Recognition of FAM136A by a helical minibinder

The target was protein FAM136A from Daphnia, in a sequence that may represent a single domain.

Target sequence: MAEDAQRRVESALSNFVDEIEKSKLRKMQRTMHLCAAECCSDSTASMNSVHACVEHCTRDVNVAQNFVQNEMGQFQERLQRGVLLCQDKIKEKVGPSPSEGDMKRFRAEFESCAVDCVNYHINQLPSLMQKIKKGLDQA

Its partner was a 75-residue minibinder, with the starting sequence: MSSSSSLAEEFARLLTDDGLDGLYKAKEVLILSIRAIFSFIEWFDDDDGDDDEFYSEVFEEFMEFAARFFERLIR

Predicted structure:
Amino acid sequence: MAEDAQRRVESALSNFVDEIEKSKLRKMQRTMHLCAAECCSDSTASMNSVHACVEHCTRDVNVAQNFVQNEMGQFQERLQRGVLLCQDKIKEKVGPSPSEGDMKRFRAEFESCAVDCVNYHINQLPSLMQKIKKGLDQA
Amino acid sequence: MSSSSSLAEEFARLLTDDGLDGLYKAKEVLILSIRAIFSFIEWFDDDDGDDDEFYSEVFEEFMEFAARFFERLIR
Repeated sequence: MAEDAQRRVESALSNFVDEIEKSKLRKMQRTMHLCAAECCSDSTASMNSVHACVEHCTRDVNVAQNFVQNEMGQFQERLQRGVLLCQDKIKEKVGPSPSEGDMKRFRAEFESCAVDCVNYHINQLPSLMQKIKKGLDQA
Repeated sequence: MSSSSSLAEEFARLLTDDGLDGLYKAKEVLILSIRAIFSFIEWFDDDDGDDDEFYSEVFEEFMEFAARFFERLIR
């Protein structure tokens, strides 16, 4: 049960990142590498000139990668806050000397809260994908 | 537990491996965050004699490492 949900969630996240890379970033990487290869075509250019040329080729990819990474970090932060909030809510209910039966109930409540939180954030991935793709198109 | 130790090793590897693409690192951190959450749920449900306070602290440390990772990655 929890293992099946975990695998589904991990797959959804992996597919989410892979789709961004395949649909947007890979093309930008190819353009960057072709640009850099052209920088190296002039055998009379100075070493510093070639380095500067190659650095220029990387700017758009770096901006795009940083944007995607920032959005992924904000997603992780929201997920983290949600799960930690679940823990805090349960800690508030746990008295100073909980019985074994109380602890079983609190464990079930935490599991339900944490799983619901994870599912909620995973369900936001399609909207986040649209935001990211639009942001990359406007760069 | 073995799962918790493996996650700590994976986070340490990601923080010290300068050769990996930042996007690959970010993807791995997201996956590890999910694994940490589900491992904590399973640990929390399966209290068979391990130190409960210790495992809670390990989970919080992993989540803090994940947050710090993204802060450094963005910088």

The site lay along the target's helices. Its nonpolar side chains included Val9, Leu13, Val17, Met72, Leu79, Val83, Leu84 and Phe110, and among them lay several glutamines, the acidic Glu10, Asp18 and Glu111, and the basic Lys91 and Arg107. The binder met this surface with its second and third helices. All structures and binding effects were predicted from modelled interfaces, and none was measured. Each candidate was made from the running best, initially the starting design, and compared with it.

1. The first candidate had glutamate in place of Lys27 and methionine in place of Phe38, both on the second helix. Lys27 had formed a salt bridge with target Asp18 and a hydrogen bond with target Ser14, while Phe38 had rested on target Ala5 and Gln6. Predicted affinity fell sharply, and no reliable pose emerged. A carboxylate facing Asp18 would plausibly turn attraction into repulsion, although the two mutations were not separated.

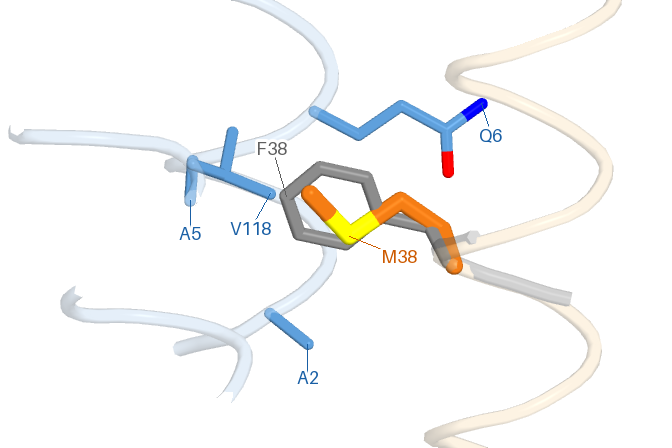
Methionine in place of binder Phe38 near target Ala5 and Gln6, with the old side chain gray, the new one orange and target residues blue. Each close-up shows one of several predicted models, with close polar atoms joined by dashes; only those that persist from model to model count as bonds in the text.

2. Glutamine was put in place of both Phe38, which had touched target Ala5 and Gln6, and Phe44, which had lain against target Arg107 and Phe110. The pair was predicted to be neutral, and the running best stood. Gln38 hydrogen-bonded to the backbone of target Met1, and Gln44 kept the contact with Phe110 and a backbone hydrogen bond to Arg107. Neither aromatic ring appeared essential.

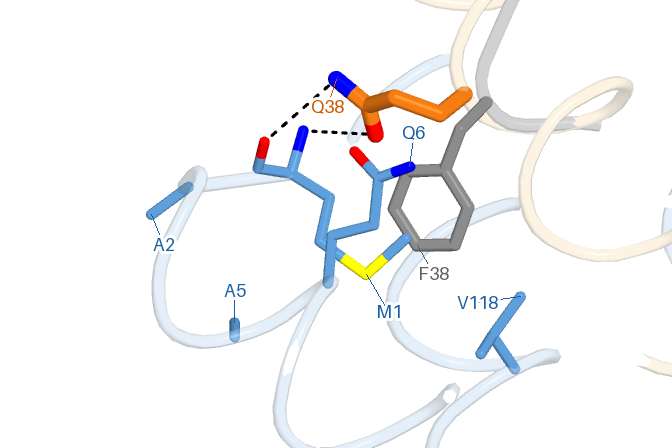
Glutamine in place of binder Phe38, beside target Met1, Ala5 and Gln6.

3. This candidate carried asparagine in place of Leu30, glutamine in place of Arg35 and arginine in place of Glu42. Leu30 had nestled against target Met72 and Gln76, Arg35 had paired with target Glu10, and Glu42 had lacked a steady partner. The set was predicted to be severely damaging, and the binder could not be placed with confidence. Burying a polar amide at position 30 and giving up the salt bridge were both possible causes.

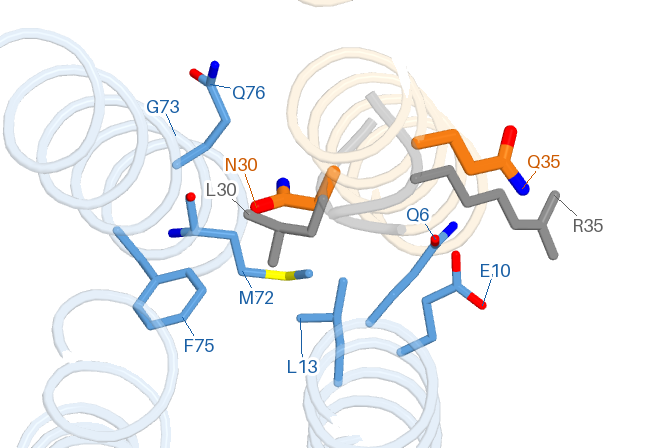
Asparagine in place of binder Leu30 and glutamine in place of Arg35, with target Glu10, Leu13, Met72 and Gln76.

4. Next came phenylalanine in place of Ile31, methionine in place of Phe40 and aspartate in place of Phe70. Ile31 and Phe40 had touched target Glu10 and Phe110, respectively, and Phe70, on the third helix, had covered target Met72, Gly73 and Gln76. The mutations were expected to hurt binding. No dependable pose was obtained, but a small, charged aspartate seemed a poor substitute for a ring lying over glycine and methionine.

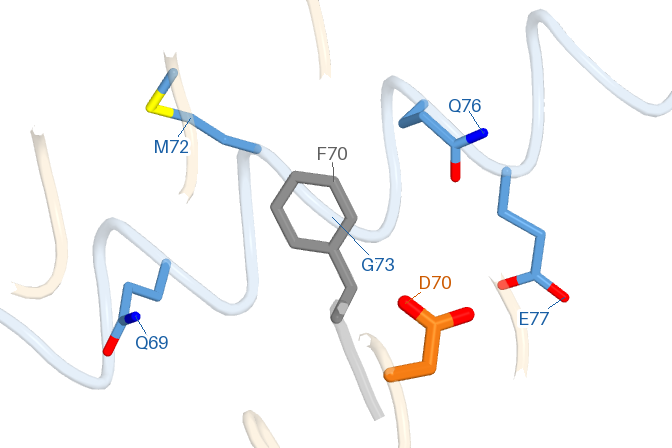
Aspartate in place of binder Phe70, opposite target Met72, Gly73 and Gln76.

5. Tryptophan in place of Leu23 was combined with valine in place of Ile31 and aspartate in place of Phe38. Leu23 had fitted against target Val17, Glu21 and Met72, Ile31 against target Glu10, and Phe38 against target Ala5 and Gln6. Predicted affinity fell steeply, leaving the pose uncertain. The indole may have been too bulky, or the added charge unwelcome along an already acidic target helix.

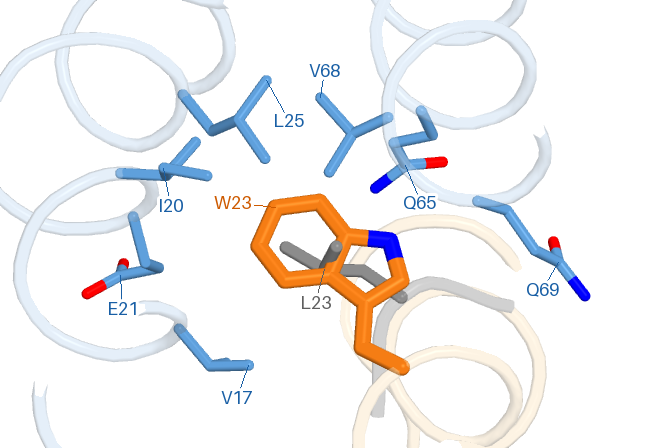
Tryptophan in place of binder Leu23, among target Val17, Glu21, Leu25 and Val68.

6. The sixth candidate had tyrosine in place of Asp21, leucine in place of Phe38 and methionine in place of Glu42. Asp21, in a loop, had only grazed target Gln65, Phe38 had met target Ala5 and Gln6, and Glu42 had made no lasting contact. The combination was predicted to diminish binding greatly and gave no trustworthy pose. The modest original contacts did not explain so large a loss.

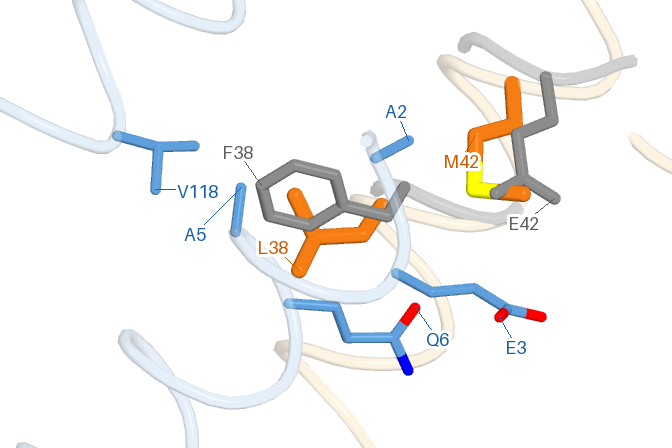
Leucine in place of binder Phe38 and methionine in place of Glu42, near target Ala2, Glu3, Ala5 and Gln6.

7. Valine was put in place of Arg35, threonine in place of Ile41 and leucine in place of Ile74. Arg35 had formed the salt bridge to target Glu10, Ile41 had sat on target Glu111 and Ala114, and Ile74, in the binder's tail, had touched target Asn70. The result was predicted to be strongly deleterious, with no well-defined complex. Loss of the ion pair may have contributed, as may the low helix propensity of valine and threonine.

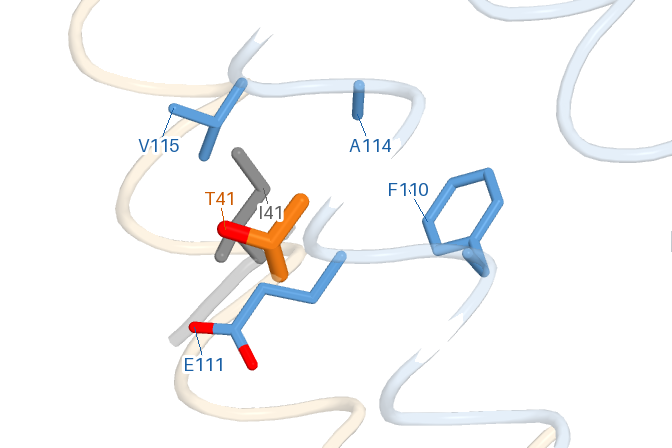
Threonine in place of binder Ile41, facing target Phe110, Glu111, Ala114 and Val115.

8. This candidate bore methionine in place of Lys27, tryptophan in place of Ile37 and methionine in place of Phe44. Lys27 had engaged target Ser14, Val17 and Asp18, Ile37 had lodged among target Leu79, Val83 and Val118, and Phe44 had met target Arg107 and Phe110. The mutations were expected to hurt badly, and the pose was unresolved. Methionine could not reproduce the lysine's salt bridge, and tryptophan may have overfilled the space around position 37.

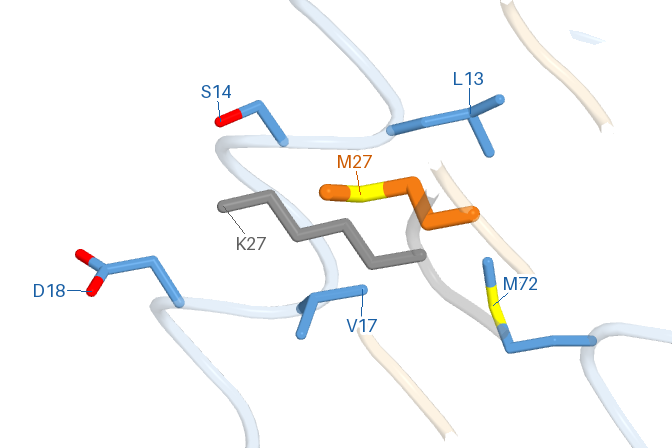
Methionine in place of binder Lys27, beside target Ser14, Val17 and Asp18.

9. The third helix received methionine in place of Phe59, threonine in place of Glu60 and tyrosine in place of Ala66. Phe59 had covered target Val83 and Leu84, Glu60 had paired with target Lys91, and Ala66 had brushed target Gln76. Predicted affinity fell. Neither Met59 nor Tyr66 found a steady partner, and Thr60 scarcely reached target Gln87. Small packing gains on the second helix apparently did not make up for the lost ring and salt bridge.

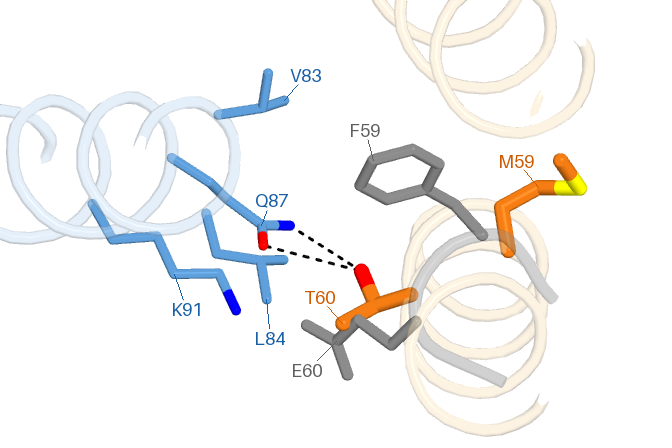
Methionine in place of binder Phe59 and threonine in place of Glu60, with target Val83, Leu84, Gln87 and Lys91.

10. Leucine in place of Phe38 was joined by alanine in place of Ile41 and glutamine in place of Glu64. Phe38 had contacted target Ala5 and Gln6, Ile41 had contacted target Glu111 and Ala114, and Glu64 had skimmed target Gln80. The candidate was predicted to diminish binding. Leu38 retained only Gln6, Ala41 exchanged Ala114 for target Phe110, and Gln64 stayed marginal, while binder Lys27 lost its hold on target Ser14. The smaller side chains probably filled the interface less well.

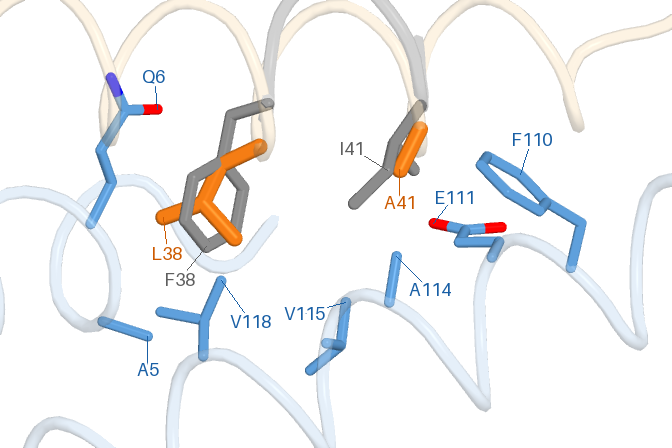
Leucine in place of binder Phe38 and alanine in place of Ile41, with target Gln6, Phe110, Glu111 and Ala114.

11. Proline was put in place of Gly22, at the start of the second helix, and isoleucine in place of Phe44. Gly22 had made a backbone hydrogen bond to target Gln69, and Phe44 had lain on target Arg107 and Phe110. Predicted affinity rose, and this candidate replaced the starting design as the running best. Ile44 preserved the old contacts, Pro22 only grazed Gln69, and hydrogen bonds were lost elsewhere, so the contacts did not account for the gain. Proline may have steadied the helix's first turn, but its effect was not isolated.

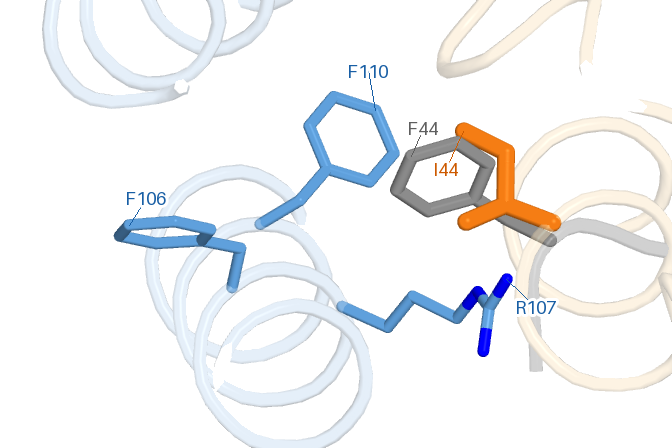
Isoleucine in place of binder Phe44, beside target Phe106, Arg107 and Phe110.

12. The next candidate had valine in place of Ile34, serine in place of Ala67 and lysine in place of Glu71. Only Ile34 had made steady contact, with target Val9, Glu10 and Leu13. The mutations were predicted to be tolerated without benefit and were not kept. Val34 held on to Val9 and Leu13, Ser67 hydrogen-bonded to target Gln80, and Lys71 stayed free. The shorter branched side chain seemed sufficient for the nonpolar part of the contact.

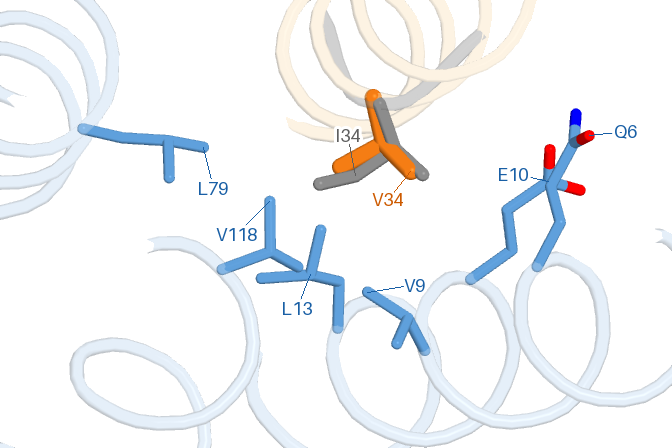
Valine in place of binder Ile34, among target Val9, Glu10 and Leu13.

13. Aspartate in place of Gly49, in the loop between the binding helices, came with isoleucine in place of Phe69 and lysine in place of Glu71. None of the old residues had touched the target consistently. The set was predicted to be beneficial and became the running best. Asp49 formed a salt bridge with target Arg107, while Ile69 and Lys71 stayed off the interface. Binder Glu53 also paired with target Lys91, and binder Ser56 regained a hydrogen bond to target Gln87. Better charge pairing was a likely reason, although no single mutation could be credited.

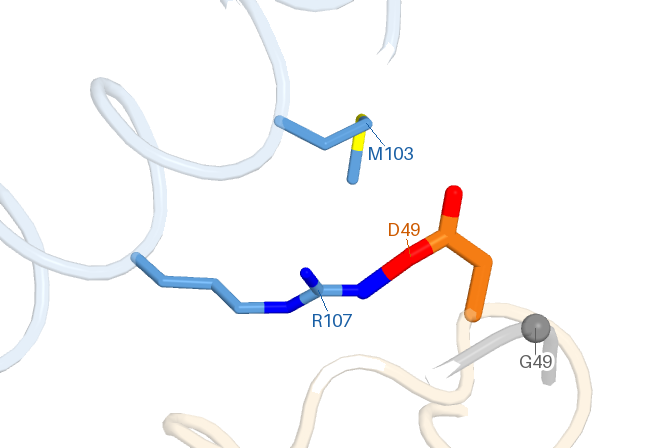
Aspartate in place of binder Gly49 near target Met103 and Arg107, with the old binder laid onto the new pose.

14. Valine was put in place of Ile44, glutamine in place of Phe59 and asparagine in place of Ile74. Their respective target partners had been Arg107 and Phe110, Val83 and Leu84, and Gln69 and Asn70. Predicted affinity fell a long way. Asn74 hydrogen-bonded to the backbone of Gln69 and Asn70, but Val44 lost Arg107, Gln59 made no stable contact, and the bridge to target Lys91 disappeared. As in the ninth candidate, removing the ring from Val83 and Leu84 was a plausible cost.

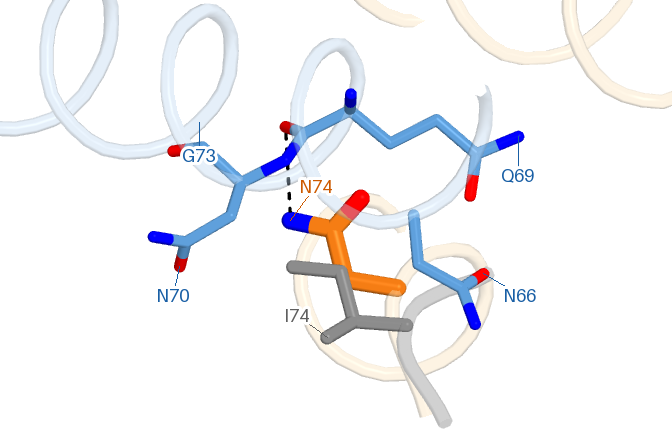
Asparagine in place of binder Ile74, beside target Asn66, Gln69 and Asn70.

15. This candidate carried proline in place of Leu23, valine in place of Glu60 and leucine in place of Ala66. Leu23 had rested on target Val17 and Glu21, Glu60 on target Leu84, and Ala66 lightly on target Gln76. The combination was predicted to be highly damaging. Val60 and Leu66 kept the old contacts, but Pro23 shifted to target Leu25 and Gln65, and binder Phe40 lost target Val83. A second consecutive proline may have distorted the start of the helix and altered its seating.

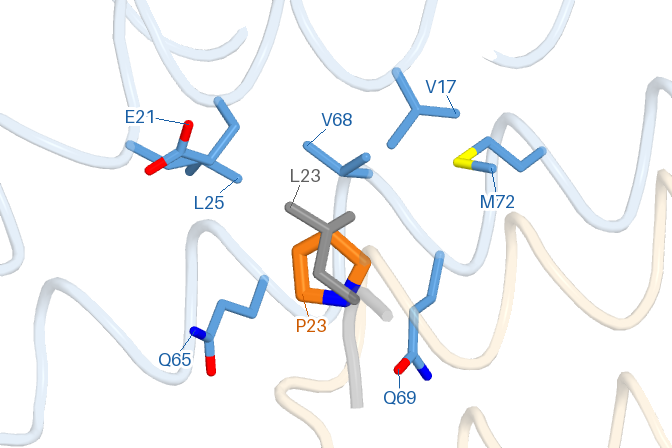
Proline in place of binder Leu23, with target Val17, Glu21, Leu25 and Gln65.

16. Histidine in place of Arg35 was combined with methionine in place of Asp45 and lysine in place of Ile74. Arg35 had paired with target Glu10, Asp45 had sat near the like charge of target Glu111, and Ile74 had touched target Gln69 and Asn70. The candidate was predicted to boost binding and became the running best. His35 hydrogen-bonded to Glu10, Met45 lay along target Arg107, Ala108 and Glu111, and Lys74 made only glancing contact. Exchanging repulsion for packing at position 45 was an appealing explanation, though it was not tested alone.

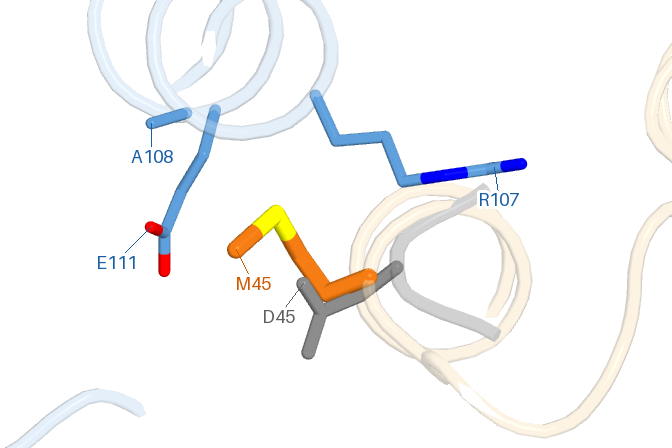
Methionine in place of binder Asp45, facing target Arg107, Ala108 and Glu111.

17. Isoleucine was put in place of Leu23, arginine in place of His35 and glycine in place of Asp47. Leu23 had touched target Val17 and Glu21, His35 had bonded to target Glu10, and Asp47, in the loop, had by then no steady partner. The mutations were expected to hurt and were dropped. Arg35 restored its salt bridge and Gly47 stayed free, while Ile23 moved to target Leu25, Gln65, Val68 and Gln69. Leaving Val17, as proline had done, may have been costly, as may a more flexible loop.

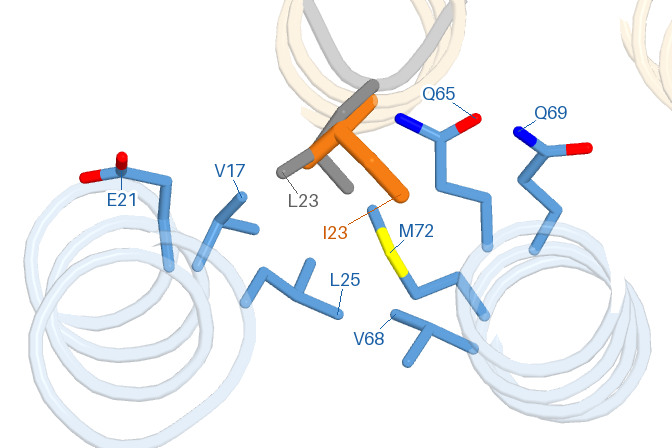
Isoleucine in place of binder Leu23, with target Val17, Glu21, Leu25, Gln65 and Val68.

18. Leucine in place of Ile31 came with serine in place of Ala67 and isoleucine in place of Phe70. Ile31 had leaned on target Glu10, Ala67 had lacked a partner, and Phe70 had covered target Met72, Gly73 and Gln76. Predicted affinity was essentially unchanged, and the running best stood. Leu31 and Ile70 kept those contacts, and Ser67 hydrogen-bonded to target Glu77, but binder His35 lost its bond to Glu10. Set beside the aspartate of the fourth candidate, this suggested that position 70 needed nonpolar bulk more than aromaticity.

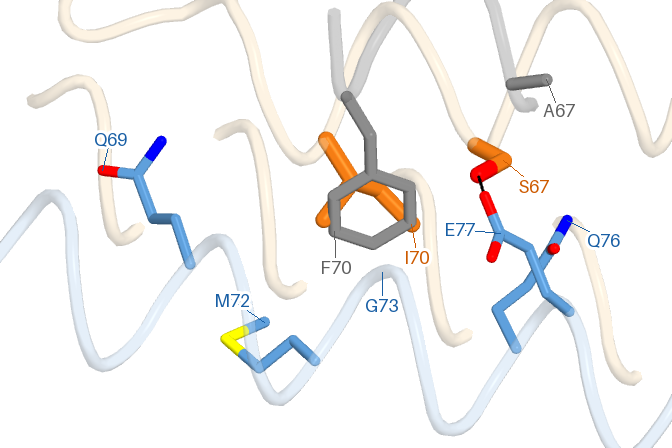
Isoleucine in place of binder Phe70 and serine in place of Ala67, with target Met72, Gly73, Gln76 and Glu77.

The best design overall was the sixteenth candidate, predicted to bind far better than the start. It carried Pro22, His35, Ile44, Met45, Asp49, Ile69, Lys71 and Lys74. In its final model, the salt bridge to target Arg107 came from binder Asp52 rather than Asp49.

Final sequence: MSSSSSLAEEFARLLTDDGLDPLYKAKEVLILSIHAIFSFIEWIMDDDDDDDEFYSEVFEEFMEFAARIFKRLKR

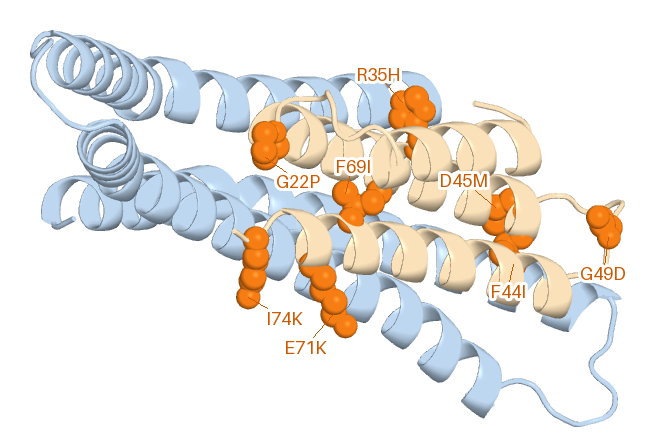
The final complex, with the target pale blue, the binder pale orange and the side chains that differ from the start as orange spheres.

The predictions favored a long nonpolar face on the binder's second helix: Leu23 against target Val17, Leu30 against target Leu13 and Met72, isoleucine or valine at 34 against target Val9 and Leu13, and Ile37 against target Leu79 and Val83. Binder Phe40, Ile41, Ile44 and Met45 continued that face around target Phe110. On the third helix, they favored phenylalanine at 59 over target Val83 and Leu84, and a sizeable nonpolar residue at 70 over target Gly73. Polar groups did best when matched, with binder Lys27 opposite target Asp18, a hydrogen-bond donor at 35 opposite target Glu10, and an acidic residue within reach of target Arg107.

Because mutations always came in groups, the features to avoid remained inferences. Candidates with lower predicted affinity had removed the positive charge at 27, put polar residues at 30, 59 or 70, shrunk 41, enlarged 37 or replaced the leucine at 23. The predictions also appeared to favor keeping acidic side chains away from target Glu111, and added hydrogen bonds at the rim did not appear to compensate for lost nonpolar packing.